# Nanobody mutations against a transglycosylase SLT domain-containing protein

Target, transglycosylase SLT domain-containing protein: MGITPAYGYNPNIESYKLYAHMKLLNDKQYRCLVTLWNLESKWNPKADNPKSSAYGIPQLLNMSETNPYKQIDLGIKYITYHKIYKGDMCKALERHKKVGHY

Starting nanobody, numbered sequentially: DVQLVESGGGLVQAGGSLRVSCAASGRTFRINTEGWFRQAPGKEREFVAAIRRRGGKTYYADSVKGRFTISRDSAKNTVYLQMNSLKPEDTAVYYCAALYSEDDDLYLLGIMSIYWGQGTQVTVSS

All structures and outcomes here come from computation, not from measurement.

## Ser113Tyr and Ile114Trp

In the binder's CDR3, Ser113 grazes target Tyr19 and Tyr69, while Ile114 rests against Leu18 and Met22. Ser113Tyr with Ile114Trp — predicted call: far worse. No reliable pose emerges, perhaps because two aromatic side chains need too much room. The starting design remains the baseline.

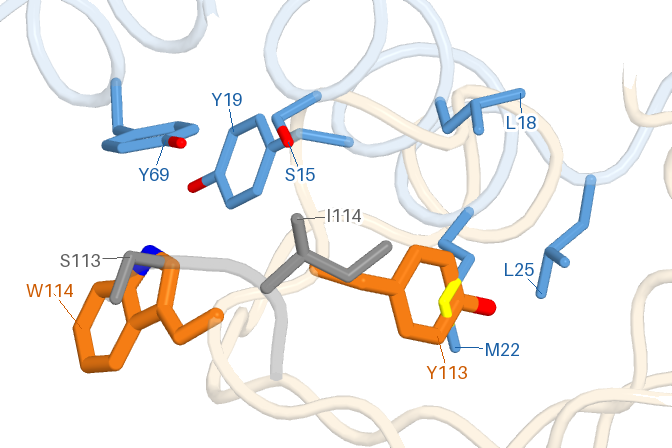
Ser113Tyr and Ile114Trp on the earlier pose near target Leu18, Tyr19 and Met22, with old side chains gray, new ones orange and target residues blue. The close-ups each come from a single predicted structure, whose polar contacts are dashed; only those that persist from model to model count as bonds in the text.

## Gly110Ala and Ile114Leu

CDR3 Gly110 brushes target Asp73, and Ile114 contacts Leu18 and Met22. In this mutant, the predicted interaction is strengthened, and it becomes the baseline. The pose shifts: Leu114 adds target Tyr19, Ala110 still only brushes Asp73, and the binder's Asp62 backbone hydrogen-bonds to target Asp27. Leucine's shape may fit this hydrophobic helix face better, though neither mutation is isolated.

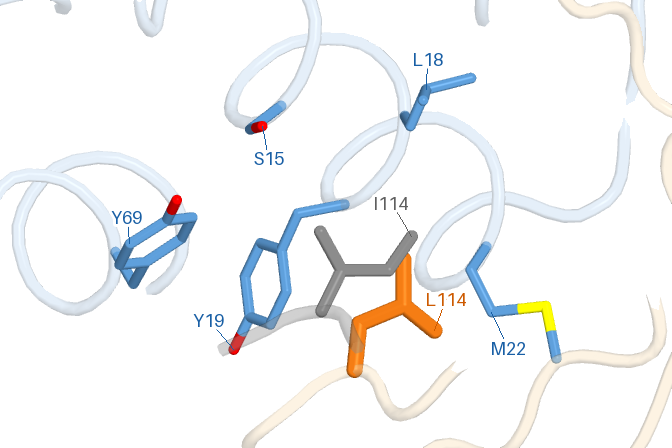
Ile114Leu beside target Leu18, Tyr19 and Met22.

## Gly35Leu, Leu99Arg and Leu114Asp

CDR1 Gly35 grazes target Met22. In CDR3, Leu99 covers target Tyr19, Met22 and Lys23, and Leu114 covers Leu18, Tyr19 and Met22. For this binder, predicted association is strongly disfavored relative to the baseline. No dependable pose forms, plausibly because charges replace two leucines against a largely nonpolar surface.

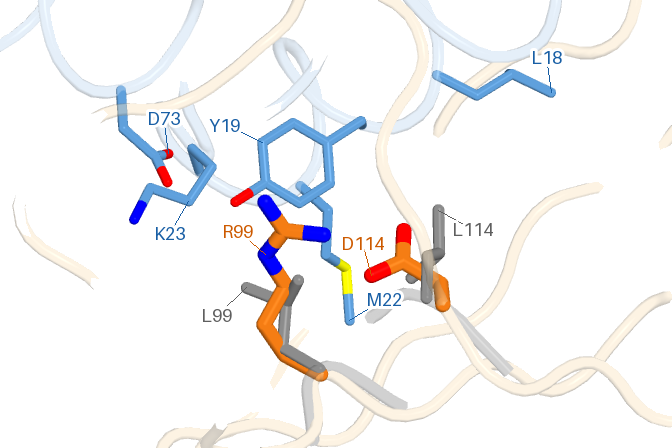
Leu99Arg and Leu114Asp on the earlier pose, near target Leu18, Tyr19, Met22 and Lys23.

## Gly35Trp, Tyr59Leu and Ala97Leu

Gly35 and CDR3 Ala97 lightly touch target Met22, and CDR2 Tyr59 leans on Leu25. The three mutations — predicted call: far worse. The binder cannot be placed confidently. Enlarging two small residues facing the same methionine may crowd it out.

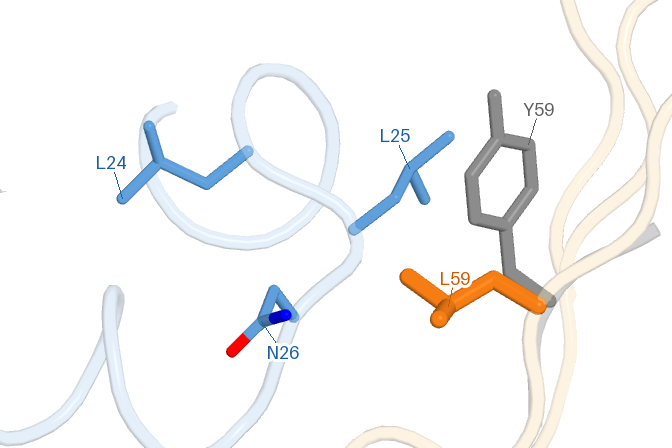
Tyr59Leu on the earlier pose, near target Leu24, Leu25 and Asn26.

## Phe29Ser, Ser101Arg and Leu108Pro

CDR1 Phe29 and CDR3 Ser101 and Leu108 make no lasting target contact. In this mutant, the modelled interaction is preserved, and the baseline stays. Pro108 meets target Lys77 without evident benefit, while the other two remain uninvolved.

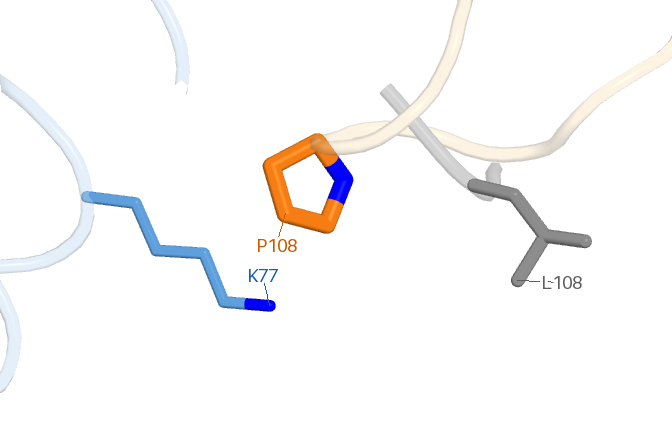
Leu108Pro near target Lys77, with the old binder laid onto the new pose.

## Ala50Val and Leu114Ile

CDR2 Ala50 sits against target Leu25, and Leu114 against Leu18, Tyr19 and Met22. For the binder carrying both mutations, predicted association is heavily disfavored. There is no trustworthy pose. Since the starting design docks with Ile114, suspicion falls more on crowding by the branched Val50.

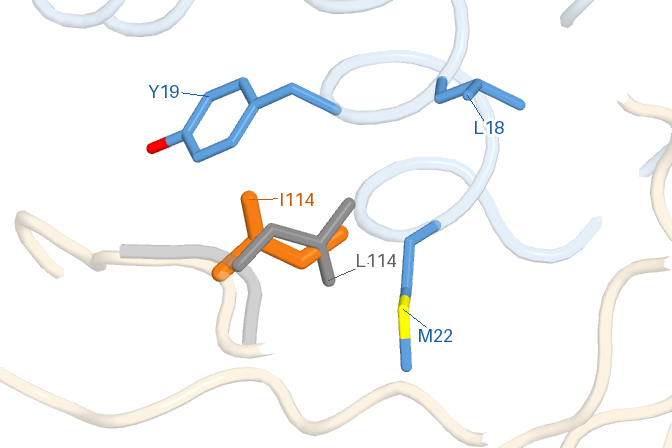
Leu114Ile beside target Leu18, Tyr19 and Met22.

## Tyr107Asp and Ile111Val

In CDR3, Tyr107 has no stable partner and Ile111 lies against target Lys70. Tyr107Asp with Ile111Val — predicted call: better. Both join the baseline.

Val111 keeps the Lys70 contact, and Asp107 gains none. Binder Arg52 now meets target Leu25 and hydrogen-bonds to the Lys23 backbone. Added negative charge might suit the site's lysines, but contacts at the mutated positions do not explain the gain.

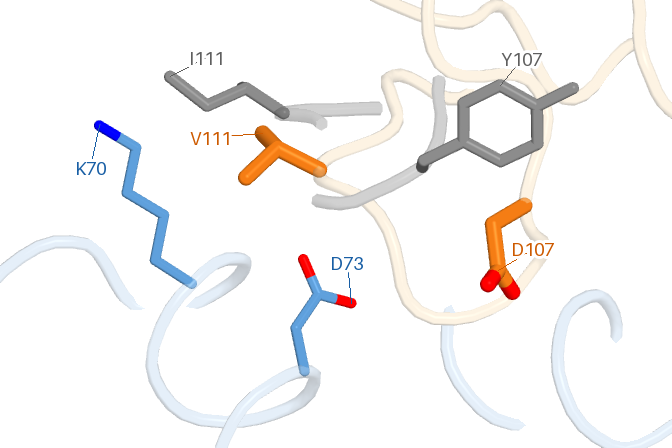
Ile111Val and Tyr107Asp with target Lys70 and Asp73.

## Thr33Val, Glu34Met and Gly55Ser

In CDR1, Thr33 contacts target Met22 and Glu34 skims it; CDR2 Gly55 has no steady contact. In this mutant, the predicted interaction is preserved, leaving the baseline unchanged. Val33 adds target Leu25, and binder Asp62 forms a salt bridge with Arg31. However, binder Ala50 and Arg52 lose Leu25, and Arg52 loses its hydrogen bond, so the changes may cancel.

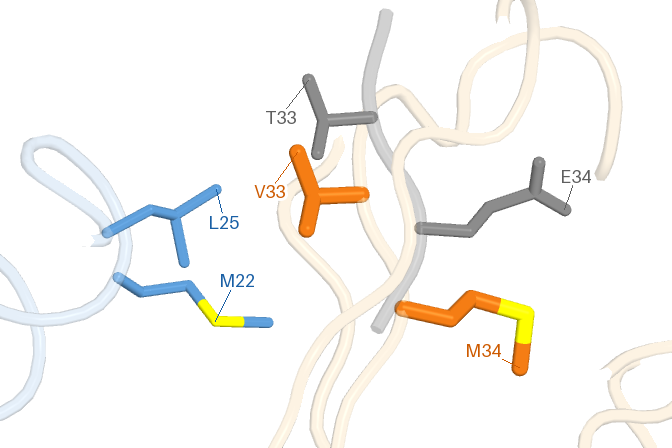
Thr33Val and Glu34Met near target Met22 and Leu25.

## Thr33Lys and Ala97Trp

Thr33 rests on target Met22, which Ala97 just reaches. For this binder, computed association falls far below the baseline. No credible pose results, suggesting that the space around Met22 cannot take a charge, a large ring, or both.

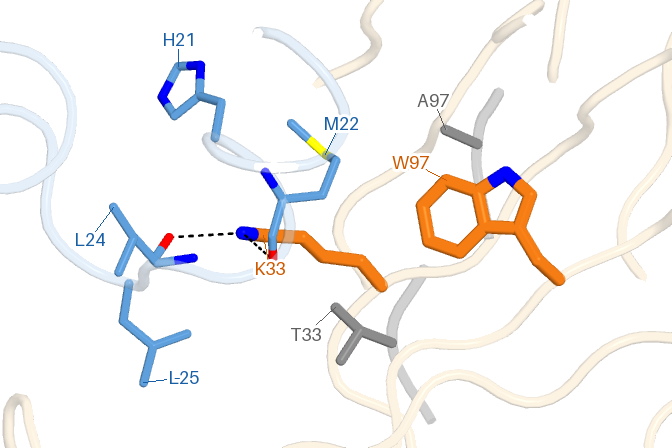
Thr33Lys and Ala97Trp near target His21, Met22 and Leu25.

## Arg52Leu, Ser101Arg and Glu102Val

CDR2 Arg52 contacts target Leu25 and the Lys23 backbone, while CDR3 Ser101 and Glu102 lack stable partners. The three mutations — predicted call: far worse.

Leu52 scarcely reaches Leu25. Binder residues 108 and 110 lose their backbone hydrogen bonds to target Lys23, and Leu108 replaces Leu109 against target Tyr81. Arg101 is tolerated in an earlier mutant, so lost reach at 52 or a loop change from Val102 seems the likelier cause.

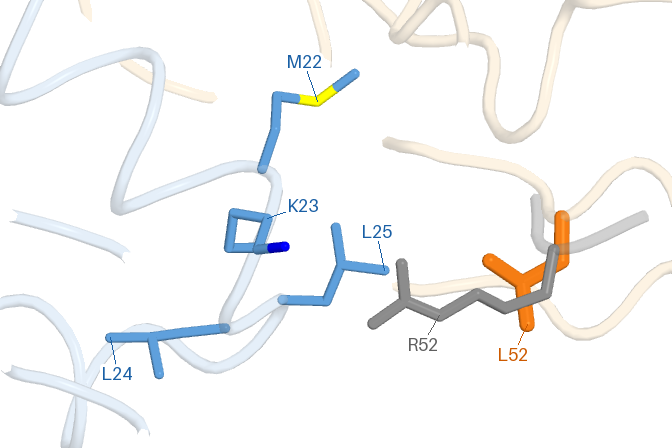
Arg52Leu beside target Lys23 and Leu25.

## Gly35Asp and Ala50Pro

Gly35 skims target Met22, and Ala50 contacts Leu25. In this mutant, the predicted interaction is greatly weakened. No pose is reliable. Aspartate may bury a charge, and proline may distort the strand leading into CDR2.

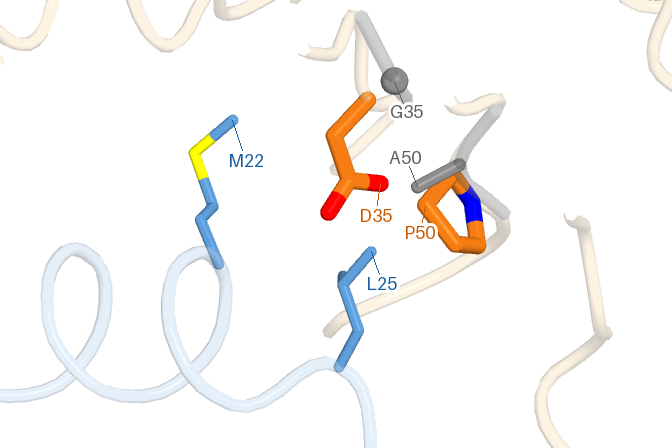
Ala50Pro and Gly35Asp near target Met22 and Leu25.

## Glu34Met and Leu108Pro

Glu34 grazes target Met22, and the Leu108 backbone hydrogen-bonds to target Lys23. For this binder, predicted association is on par with the baseline, which stays. Both contacts survive, consistent with neither side chain mattering much. Binder Arg52 loses its hydrogen bond at no apparent cost.

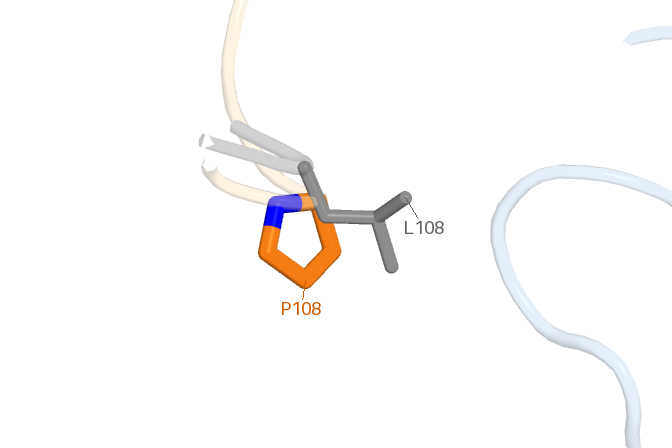
Leu108Pro, with the old binder laid onto the new pose and no target residue close enough to draw.

## Thr33Val and Arg52Phe

Thr33 contacts target Met22, while Arg52 contacts Leu25 and the Lys23 backbone. Thr33Val with Arg52Phe — predicted call: better. This becomes the baseline.

Val33 keeps Met22, and Phe52 keeps Leu25 without the hydrogen bond. As the pose shifts, framework Phe37 and Arg45 engage target His21 in place of Phe47, and binder Glu44 forms a salt bridge with Arg31. Arg45 loses a backbone hydrogen bond to target Glu14, but binder Asp62 escapes the like charge of target Asp27. A large ring may preserve the reach that leucine lacks, though the mutations share the credit.

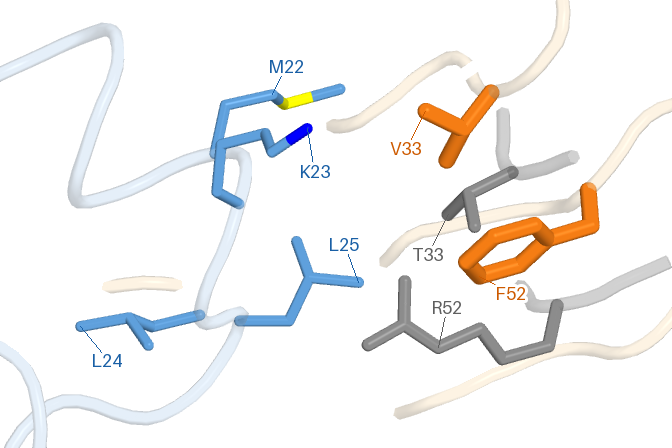
Arg52Phe and Thr33Val near target Met22, Lys23 and Leu25.

## Glu34Met, Arg53Trp and Ser113Asn

Glu34 brushes target Met22, CDR2 Arg53 has no lasting contact, and Ser113 now lies against target Tyr7. In this mutant, the modelled interaction is sharply weakened. No convincing pose remains. Met34 is tolerated in earlier mutants, which points toward Trp53 or Asn113.

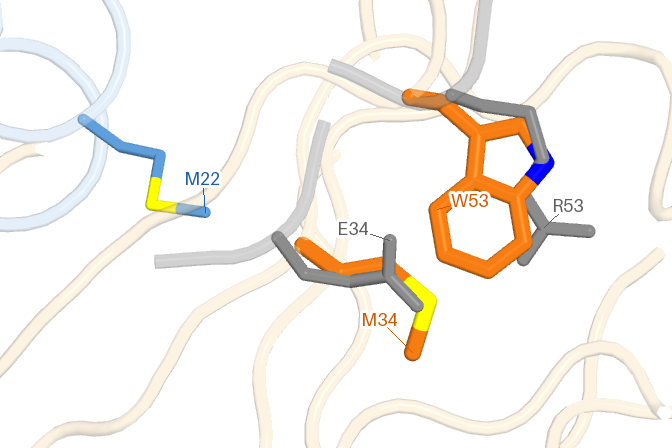
Glu34Met and Arg53Trp with target Met22.

## Arg53Trp, Glu102Pro and Leu106Asp

Arg53 and CDR3 Leu106 have no steady partners, while Glu102 rests against target Tyr7. For this binder, predicted association is favored over the baseline, and all three mutations carry forward.

None of the new residues holds a target contact, so contacts do not explain the gain; loop stiffening or a more negative charge might. Tolerance of Trp53 here makes Asn113 the likelier problem in the preceding mutant.

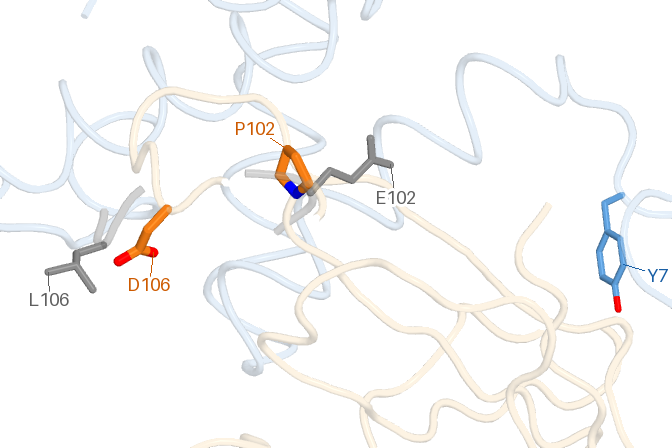
Glu102Pro and Leu106Asp with target Tyr7.

## Ala50Thr and Leu99Phe

Ala50 meets target Leu25, and Leu99 spans Tyr19, Met22 and Lys23. Ala50Thr with Leu99Phe — predicted call: far worse. Thr50 retains Leu25, but Phe99 loses Tyr19. The pose moves, separating binder Phe52 from Leu25 and Val111 from target Lys70. Extra bulk at either position may pry neighboring contacts apart.

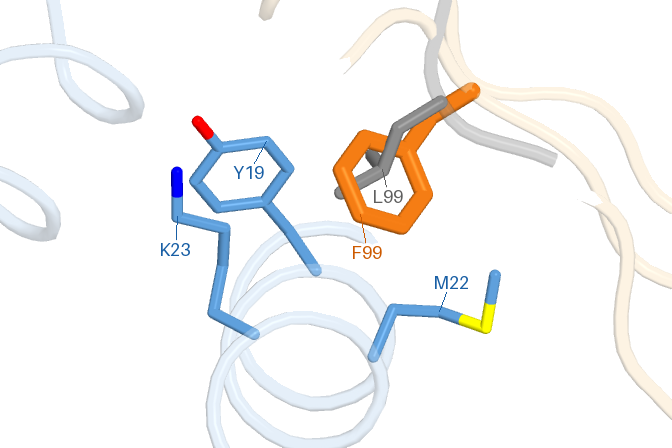
Leu99Phe beside target Tyr19, Met22 and Lys23.

## Glu34Met, Lys57Ser and Tyr100Val

Glu34, CDR2 Lys57 and CDR3 Tyr100 make no consistent target contact in this baseline. In the mutant, the predicted interaction is preserved, and the baseline stands. The replacements are equally uninvolved, which probably explains the tolerance.

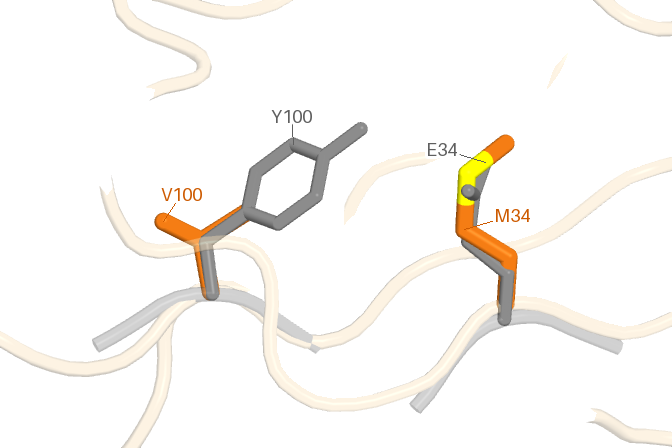
Glu34Met and Tyr100Val, with the old binder laid onto the new pose and no target residue close enough to draw.

## Glu34Met and Gly55Ser

Neither Glu34 nor Gly55 steadily touches the target. For this binder, computed association matches the baseline, so neither mutation is kept. Met34 grazes target Met22, Ser55 stays free, and binder Phe37 loses target Leu18. Both mutated positions appear peripheral.

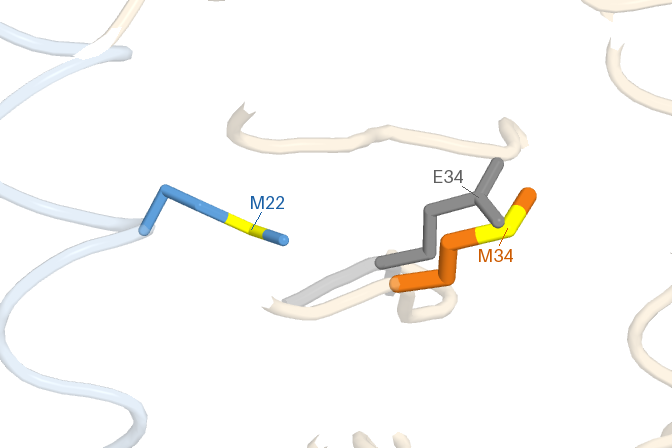
Glu34Met near target Met22.

## Gly35Pro, Phe52Ser and Tyr59Arg

Gly35 skims target Met22, and Phe52 presses on Leu25, which Tyr59 only brushes. The three mutations — predicted call: far worse. Pro35 reaches Leu25 and Arg59 hydrogen-bonds to the target's Leu24 backbone, but Ser52 loses contact and binder Leu99 leaves Lys23. Losing the ring or straining the backbone at 35 may outweigh the additions.

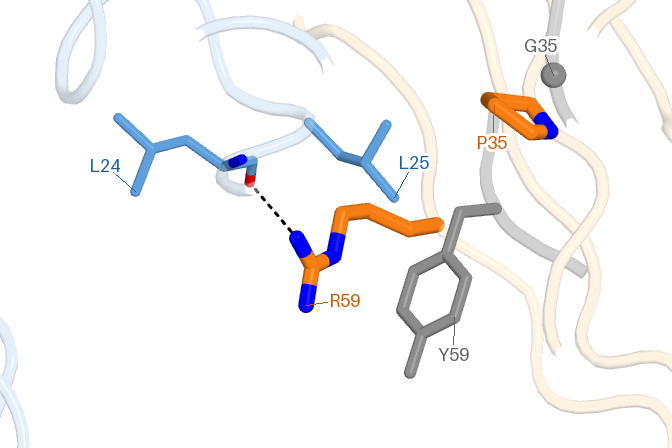
Tyr59Arg and Gly35Pro near target Leu24 and Leu25.

## The resulting design and what the target favors

Best design overall: DVQLVESGGGLVQAGGSLRVSCAASGRTFRINVEGWFRQAPGKEREFVAAIFWRGGKTYYADSVKGRFTISRDSAKNTVYLQMNSLKPEDTAVYYCAALYSPDDDDDLLAVMSLYWGQGTQVTVSS

It carries Thr33Val, Arg52Phe, Arg53Trp, Glu102Pro, Leu106Asp, Tyr107Asp, Gly110Ala, Ile111Val and Ile114Leu. Its predicted interface is confident and far better than the starting one.

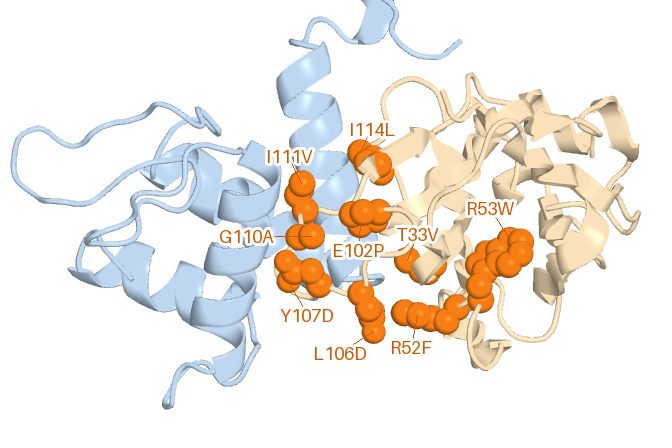
The whole final complex, with the target pale blue, the binder pale orange and side chains that differ from the start as orange spheres.

The predictions favor close-fitting nonpolar cover over target Leu18, Tyr19 and Met22, shared among binder Phe37, Ala97, Leu99, Leu114 and Trp116. Target Leu25, in the adjoining loop, is held by binder Phe47, a small Ala50 and a large side chain at 52, preferably phenylalanine among those tried. Binder Val111 rests on target Lys70. The framework supplies polar contacts: Arg45 forms a salt bridge with target Glu14 and hydrogen bonds with His21 and Tyr30, while the Phe47 backbone bonds to target Asp27.

The predictions disfavor mutants that enlarge binder Gly35, Ala50, Ala97 or Ser113, put charges or aromatic rings at 99 or 114, or shorten residue 52 to leucine or serine. These mutations all occur in combinations, so individual blame remains an inference. Positions 34, 55 and 108 tolerate the changes tried, and aspartates at 106 and 107 accompany predicted gains, suggesting that the periphery is the safer place to add charge.